# Mutations in an antibody Fv directed at an Asp23/Gls24 family protein

The target is a bacterial Asp23/Gls24 family envelope stress response protein, or one domain of it: MQKEESRTDLGTISIHKNVIASVASLAACEIDGVKRIGGDFKTGLLEFVGKKAYFAIKVQIDKNEEVNVDIPLVIKYGYNIPEVANKVQENVRRALEKMTDVLIKDINISVQGIEKA

Starting Fv (heavy chain H:, light chain L:, numbered sequentially; unprefixed residues are the target's): VH: EVQLQESGPSLVKPSQTLSLTCSVTGDSITSDSWSWIRKFPGNKLEYMGYIGAFGKTYYHPSLKSRISITRDTSKNQYYLQLNSVTTEDTATYYCASLLLGVWGAGTTVTVSS VL: DIVLTQSPATLSVTPGDSVSLSCRASQSISINLHWYQQKSHESPRLLIKYASIRVSGIPSRFSGSGSGTDFTLSINSVETEDFGMYFCQQTLSLPFTFGGGTKLEIK

A model of the two together, with the target as the first chain:
């Protein structure tokens, strides 16, 4: 960052955790076999789903400024869970790296349930 | 830099199938999700659907019975097919990168007998 | 479907004026709102992503703000190249939807 703060287009981009969670949510839902993002909106907060669609995705930035993303998933019945999880990890990393300059450390998938399509 | 270019017929008769091609340069079509969007006379925009990096498609519910989005990774192209068109399908059709928000210049398609 | 309502439909200004364009969502879309500019016979150009993040190469006179249902695109000191159509788009919920647009024209 220079004095004009590298006012060039290489200046600091302020990336909110919400942006990262939103991109991750979209990328996860692009994978066949993902029914939805899991977490608290399922616990009687359904009327707020549109307001906090990515609420359950946890984003942490560690002391090395590397990003960790924890994604709870509900998987469709009949899908290979490890395969779906791996594809979600791959697609989320690809999308975040394409959208941002942040360093992605870990993308952790937890499968919270299986539901009929 | 990613660039997208639409191609296809400018005139289609009612009841026929509209087929459009999007040619992508500067990126692999397996590295993003790719959209079709149309703009009607009067500037109303409609998101038609996408094909994802792993090949999963999404279609707007109002189009689901007549739309198909496919791709050919060897040509770095993806395609729109819209069956049974009517004059209400007259629009400018755009292809676009979902993540980058880069659009093609658009191609105007008129549905007329 | 989430409806985006843009206002005003047309905004007539003189170069050098500062303006604000409004986009209002029918339900909360958090920060999942993006602003595009489209000039005649050109492809849409992404200006602002996720309500407030200016895309690289977009002049600093463009800025975005808002969250939830109320969003604003601000242009500080309009230049002659800024005249054209401006659309907002939401990407929280499928189907993704667009606003009806604001035409920015010379007074």
């Amino acid at each position: 960052m220079q004095k004009e703060e590298s006012r060039t287009d290489l200046g600091t981009i302020s990336i909110h955790k919400n942006v990262i969670a939103s991109v991750a949510s979209l990328a996860a839902c692009e994978i066949d076999g993902v029914k939805r993002i899991g977490g608290d909106f399922k616990t009687g907060l359904l009327e707020f789903v549109g307001k906090k669609a990515y609420f359950a995705i946890k984003v942490q930035i560690d002391k090395n400024e590397e990003v960790n993303v924890d994604i709870p998933l509900v998987i469709k019945y009949g899908y290979n869970i490890p395969e779906v999880a791996n594809k979600v990890q791959e697609n989320v990393r690809r999308a975040l790296e394409k959208m941002t300059d942040v360093l992605i450390k870990d993308i952790n998938i937890s499968v919270q349930g299986i539901e009929k399509a | 830099e990613v660039q997208l270019q639409e191609s296809g017929p400018s005139l289609v008769k009612p009841s026929q199938t509209l087929s459009l091609t999007c040619s992508v340069t500067g990126d692999s079509i397996t590295s993003d999700s790719w959209s079709w969007i149309r703009k009607f006379p009067g500037n109303k925009l409609e998101y038609m659907g996408y094909i994802g990096a792993f090949g999963k498609t999404y279609y707007h519910p109002s189009l689901k019975s007549r739309i198909s989005i496919t791709r050919d990774t060897s040509k770095n192209q993806y395609y729109l097919q819209l069956n049974s068109v009517t004059t209400e399908d007259t629009a400018t059709y755009y292809c676009a990168s979902l993540l980058l928000g880069v659009w093609g210049a658009g191609t105007t398609v008129t549905v007329s007998s | 479907d989430i409806v985006l309502t843009q206002s005003p439909a047309t905004l007539s200004v003189t170069p050098g004026d500062s303006v604000s364009l409004s986009c209002r969502a029918s339900q909360s879309i958090s920060i999942n709102l993006h602003w595009y500019q489209q000039k005649s016979h050109e492809s849409p150009r992404l200006l602002i992503k996720y309500a407030s993040i200016r895309v690289s190469g977009i002049p600093s006179r463009f800025s975005g703000s808002g969250s939830g249902t109320d969003f604003t695109l601000s242009i500080n000191s309009v230049e002659t190249e800024d005249f054209g159509m401006y659309f907002c788009q939401q990407t929280l919920s499928l189907p993704f939807t667009f606003g009806g647009g604001t035409k920015l024209e010379i007074k």

All structures and binding changes described here are computed predictions, unconfirmed by measurement.

## H:Phe54→Arg/H:Leu99→Phe

With H:Phe54→Arg/H:Leu99→Phe, the binder is expected to bind much less tightly than the starting design, which remains the baseline. H:Phe54, in CDR-H2, originally rests against Ile31, Lys87, Glu90 and Asn91, and H:Leu99, in CDR-H3, against Ala95 and Met99. The variant has no reliable pose, so whether the added charge or the added bulk is responsible is unknown.

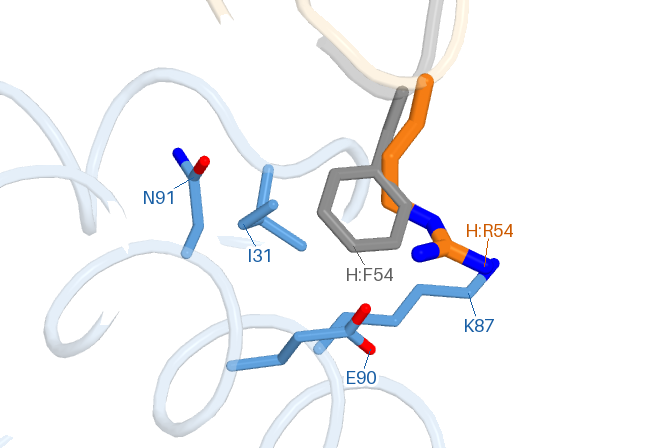
H:Phe54→Arg is overlaid on the baseline pose beside Ile31, Lys87, Glu90 and Asn91, with the old side chain gray, the new one orange and target residues blue. Only one of the repeated predictions is pictured each time, with dashes for its possible hydrogen bonds; a bond that most other predictions lack is treated as absent in the text.

## H:Ser33→Ala

When H:Ser33→Ala is introduced, the modelled complex is weaker, and the mutation is dropped. This CDR-H1 serine hydrogen-bonds to Glu30, whereas alanine only grazes it; H:Ala53 also loses contact with Arg94. The missing hydroxyl, a good partner for a carboxylate, is the likely cause.

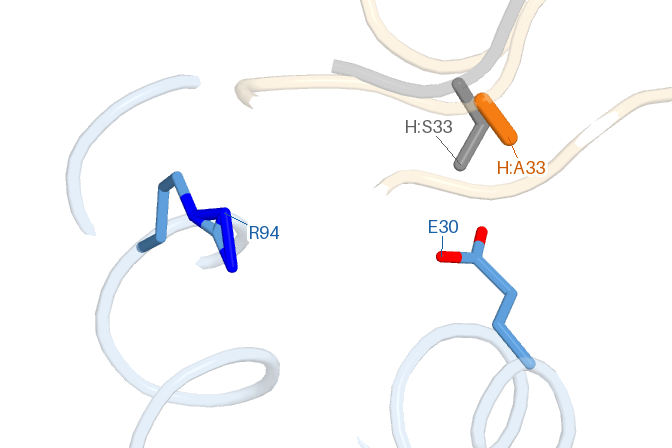
H:Ser33→Ala is shown with Glu30 and Arg94.

## H:Ser33→Tyr

For the H:Ser33→Tyr variant, binding is predicted to deteriorate, so serine stays. Tyrosine still hydrogen-bonds to Glu30, and it also packs against Leu26 and Glu30 and bonds to the Ala27 backbone. Neighbouring residues gain contacts too, but three are lost: H:Ala53 with Arg94, H:Phe54 with Glu90, and H:Leu99 with Met99. A hydroxyl alone seems insufficient when it comes on a ring large enough to disturb the surrounding fit.

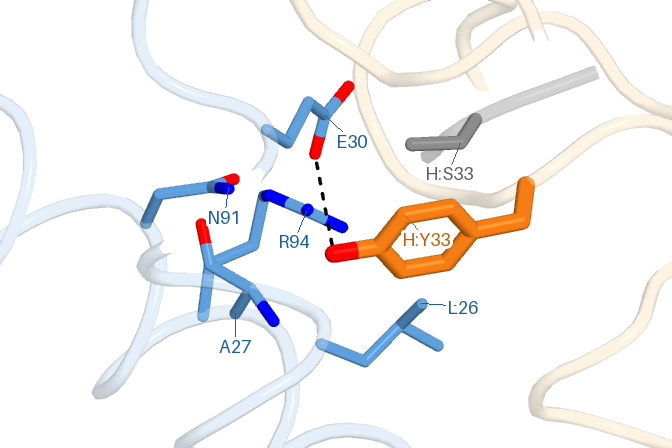
H:Ser33→Tyr is shown with Leu26, Ala27, Glu30, Asn91 and Arg94.

## H:Leu98→Ile/L:Thr91→Ser

Introducing H:Leu98→Ile/L:Thr91→Ser raises the predicted affinity, and this variant becomes the baseline. In CDR-H3, isoleucine gives up leucine's faint contact with Leu26; in CDR-L3, serine just reaches Leu26, where threonine had no lasting target contact. Meanwhile, H:Ser31 loses hydrogen bonds to Arg94 and Lys98, and L:Ser30 loses one to Tyr54. These contacts do not explain the gain, and neither mutation can be credited alone.

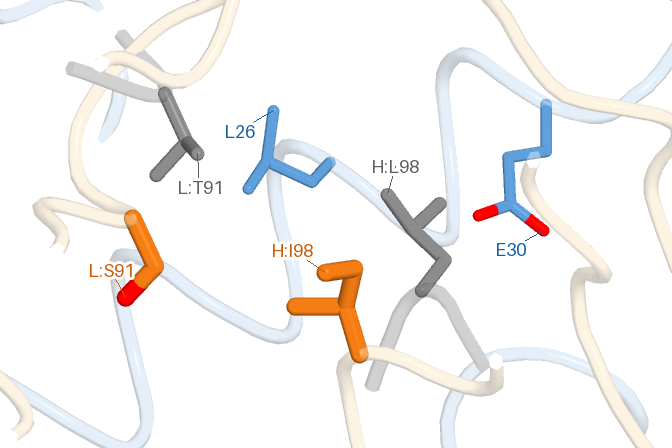
H:Leu98→Ile and L:Thr91→Ser are shown with Leu26 and Glu30.

## H:Ser31→Asp

The computed binding call for H:Ser31→Asp is essentially no change, and the baseline stands. In CDR-H1, serine now only brushes Arg94 and Lys98. Aspartate packs against Arg94 and forms a salt bridge with it, while its backbone hydrogen-bonds to Lys98. The cost of stripping water from the charges may cancel the benefit of pairing them.

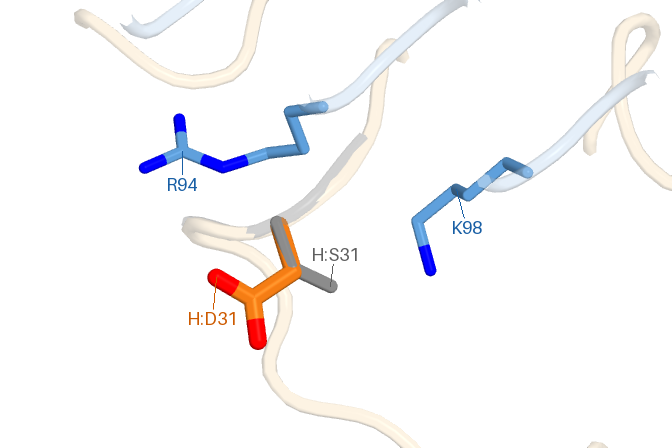
H:Ser31→Asp is shown with Arg94 and Lys98.

## H:Ser31→Tyr/H:Phe54→Ser

Within the binder, the H:Ser31→Tyr/H:Phe54→Ser change sharply decreases the predicted affinity and is discarded. Tyrosine lies against Glu90 and Arg94 and hydrogen-bonds to Glu90, while serine trades the phenyl ring's packing for a hydrogen bond to the Asp32 backbone. The pose shifts, bringing salt bridges from H:Asp27 to Arg94 and from H:Asp32 to Lys98. Polar contacts may be poor substitutes for the ring, although the tyrosine could also contribute to the loss.

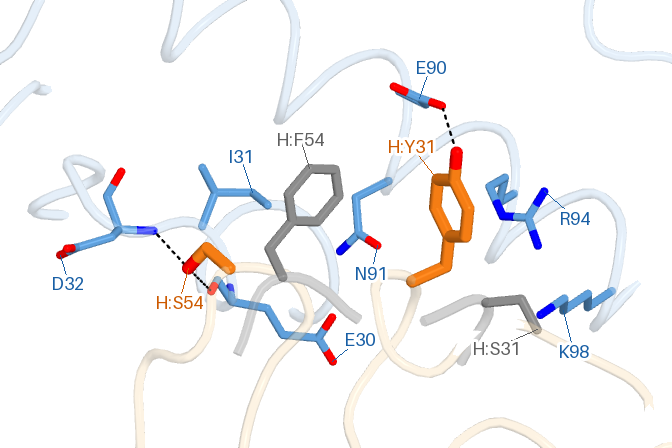
H:Ser31→Tyr and H:Phe54→Ser are shown with Glu30, Ile31, Asp32, Glu90, Asn91, Arg94 and Lys98.

## H:Ser33→Lys/H:Phe54→Thr

With H:Ser33→Lys/H:Phe54→Thr, the binder is expected to bind far less tightly, and neither mutation is kept. Lysine could in principle pair with Glu30, but the Fv adopts a different pose, in which it merely skims Glu97, Thr100 and Leu103. Threonine makes no stable contact. Removing the serine's hydrogen bond and the ring together plausibly undermines the original binding mode.

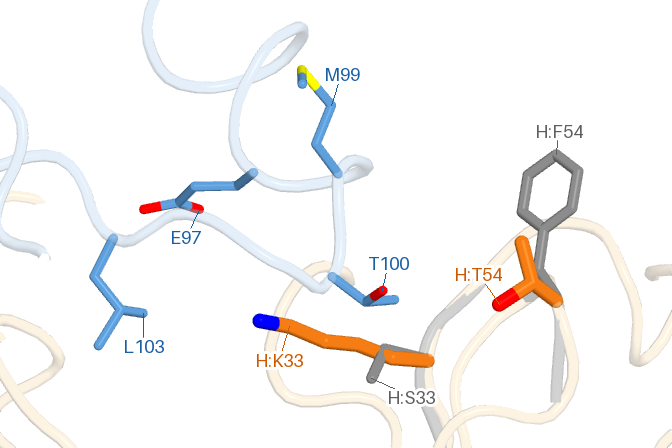
H:Ser33→Lys and H:Phe54→Thr are shown with Glu97, Met99, Thr100 and Leu103, the baseline binder overlaid on the variant's pose.

## L:Arg54→Ser

When L:Arg54→Ser is introduced, the modelled complex is about as tight as before, and arginine is retained. Neither side chain at this CDR-L2 position engages the target consistently, which probably explains why removing the charge matters little.

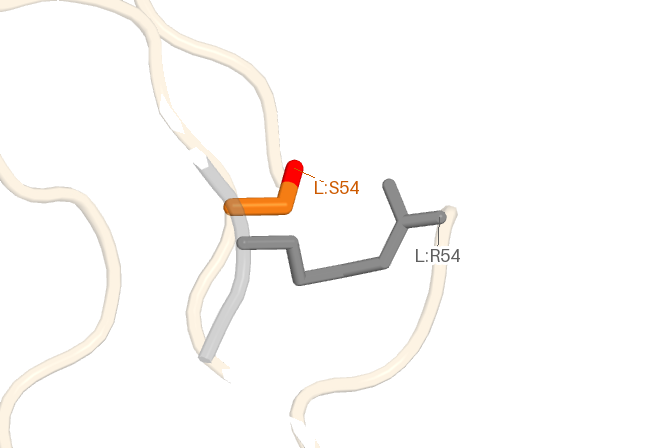
L:Arg54→Ser is shown with no target residue near enough to draw.

## H:Ser31→Trp/L:Ser91→Met

For the H:Ser31→Trp/L:Ser91→Met variant, predicted binding deteriorates severely, leaving the baseline in place. Two serines that lightly touch the target, H:Ser31 at Arg94 and Lys98 and L:Ser91 at Leu26, give way to larger hydrophobic residues. Crowding at either site is possible, but no dependable pose emerges to show it.

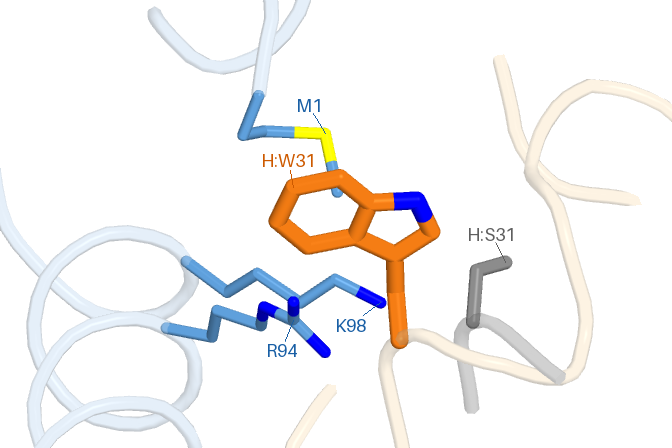
H:Ser31→Trp is shown with Met1, Arg94 and Lys98.

## H:Leu100→Asp/L:Tyr50→Trp

Introducing H:Leu100→Asp/L:Tyr50→Trp greatly lowers the predicted affinity, and the pair is set aside. In CDR-H3, leucine's packing against Lys98 becomes a salt bridge. In CDR-L2, tryptophan keeps tyrosine's contact with Val19 but exchanges Met99 for Val23. H:Lys56 also meets Ile31 and comes near the like-charged Lys76. Lost nonpolar contact with Met99 or with the aliphatic stem of Lys98 could account for the decline, but the two effects cannot be separated.

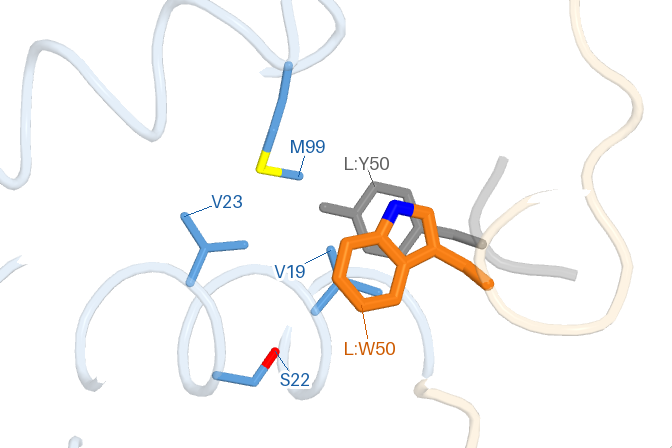
L:Tyr50→Trp is shown with Val19, Ser22, Val23 and Met99.

## L:Ser30→Asp

The computed binding call for L:Ser30→Asp is a gain, and the mutation joins the baseline. In CDR-L1, serine makes only glancing contact with Asn18 and Tyr54, whereas aspartate hydrogen-bonds to Tyr54. L:Asn32 now bonds to Tyr54 as well, L:Ile31 packs against Asn18, and L:Tyr50 adds Val23 to its contacts. A carboxylate is a strong acceptor for a phenolic hydroxyl, and this link may seat the light chain more closely.

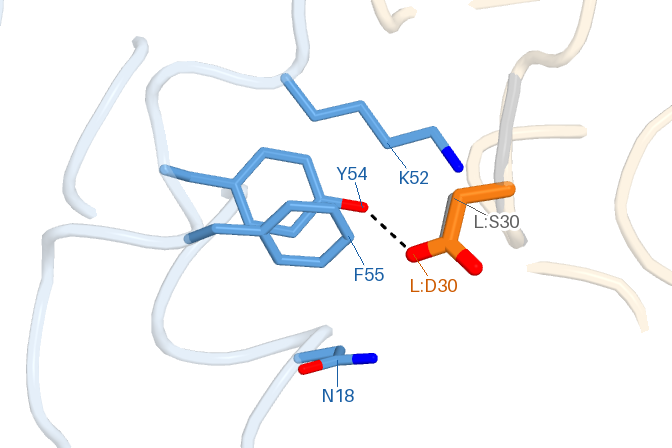
L:Ser30→Asp is shown with Asn18, Lys52, Tyr54 and Phe55, the preceding binder overlaid on the variant's pose.

## H:Phe54→Gln/L:Tyr50→Thr

Within the binder, the H:Phe54→Gln/L:Tyr50→Thr change markedly decreases the predicted affinity and is not adopted. Polar side chains replace two rings, one beside Ile31 and the other against Val19, Val23 and Met99. No credible pose results, perhaps because both chains lose nonpolar packing at once.

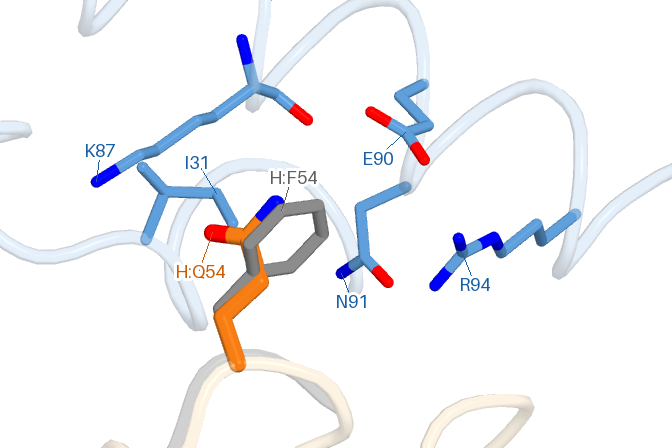
H:Phe54→Gln is overlaid on the baseline pose beside Ile31, Lys87, Glu90, Asn91 and Arg94.

## H:Ser31→Asp alongside L:Asp30

With H:Ser31→Asp added to the current baseline, the binder is expected to bind about as tightly, so serine remains. Aspartate again replaces marginal contacts with a salt bridge to Arg94 and a bond from its backbone to Lys98. In both backgrounds, this ion pair appears to bring no net benefit.

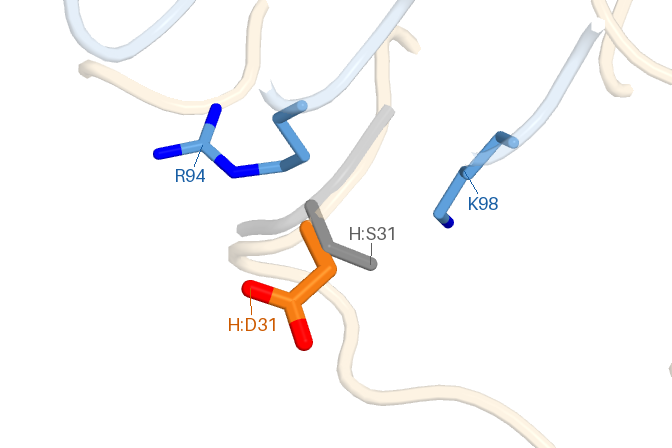
H:Ser31→Asp is shown with Arg94 and Lys98.

## H:Phe54→Gly

When H:Phe54→Gly is introduced, the modelled complex is weaker, and phenylalanine is kept. Packing against Ile31, Lys87, Glu90 and Asn91 disappears, and a new hydrogen bond from L:Asp30 to Asn18 does not compensate. This single mutation supports the inference from the paired variants that the ring matters, though glycine may also loosen the loop.

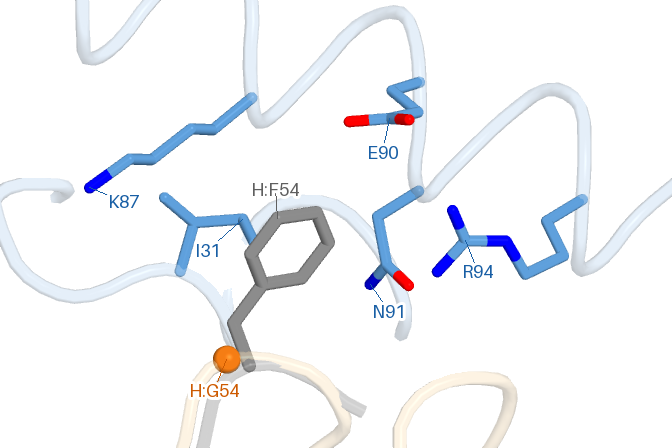
H:Phe54→Gly is shown with Ile31, Lys87, Glu90, Asn91 and Arg94.

## H:Ser33→Gly

For the H:Ser33→Gly variant, binding is predicted to deteriorate steeply, and the baseline is unchanged. Glycine forfeits the bond to Glu30 and only grazes Arg94. H:Asp32 gains a salt bridge to Arg94 and H:Ala53 packs against it, but H:Leu99 loses Met99. Together with alanine and tyrosine, this suggests that the site needs both a hydrogen-bond donor and a compact side chain.

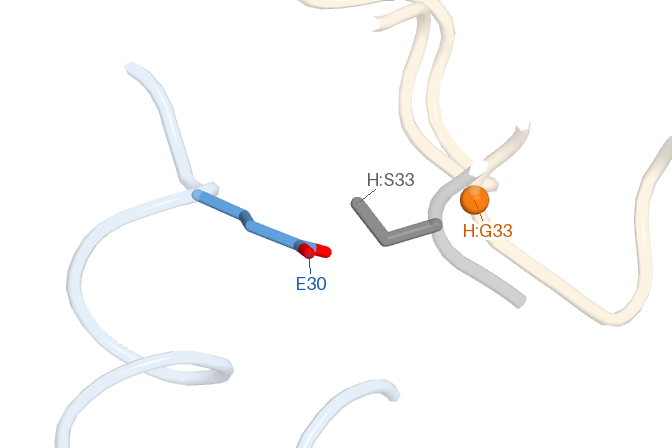
H:Ser33→Gly is shown with Glu30.

## What the target wants from a binder

The best design carries H:Leu98→Ile/L:Thr91→Ser/L:Ser30→Asp and is predicted to bind far better than the starting Fv, with a confidently modelled interface.

Its sequence: VH: EVQLQESGPSLVKPSQTLSLTCSVTGDSITSDSWSWIRKFPGNKLEYMGYIGAFGKTYYHPSLKSRISITRDTSKNQYYLQLNSVTTEDTATYYCASILLGVWGAGTTVTVSS VL: DIVLTQSPATLSVTPGDSVSLSCRASQSIDINLHWYQQKSHESPRLLIKYASIRVSGIPSRFSGSGSGTDFTLSINSVETEDFGMYFCQQSLSLPFTFGGGTKLEIK

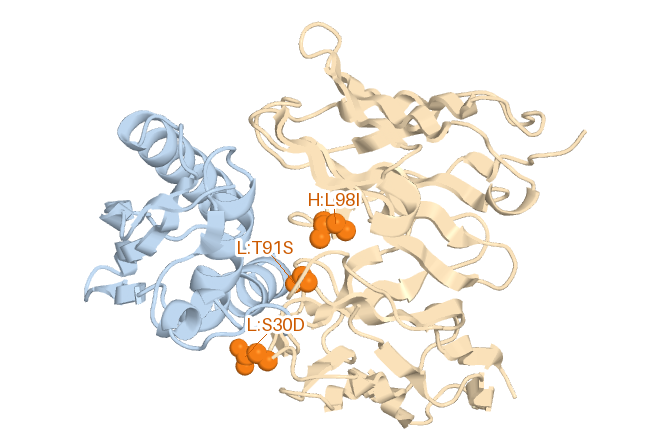
The whole final complex shows the target in pale blue, the binder in pale orange and the side chains that differ from the start as orange spheres.

The predictions favor a small hydroxyl at H:Ser33 for Glu30, an aromatic ring at H:Phe54 against Ile31, Lys87, Glu90 and Asn91, and a carboxylate at L:Asp30 for Tyr54, joined there by L:Asn32. Single mutations support each of these preferences. H:Ile98 and L:Ser91 are favored as a pair, for reasons the contacts leave open.

The models also support keeping H:Leu99 and H:Leu100 against the Ala95, Lys98 and Met99 patch, and L:Tyr50 against Val19, Val23 and Met99, although these positions were changed only in combination. H:Asp27, never varied, supplies a salt bridge to Lys98.

The predictions disfavor removing the ring at H:Phe54, shrinking or enlarging H:Ser33 and, less certainly, placing bulky residues at H:Ser31 or L:Ser91. The target offers many charged partners, but added salt bridges bring no predicted gain in these variants; preserving nonpolar packing and well-placed hydrogen bonds appears to matter more.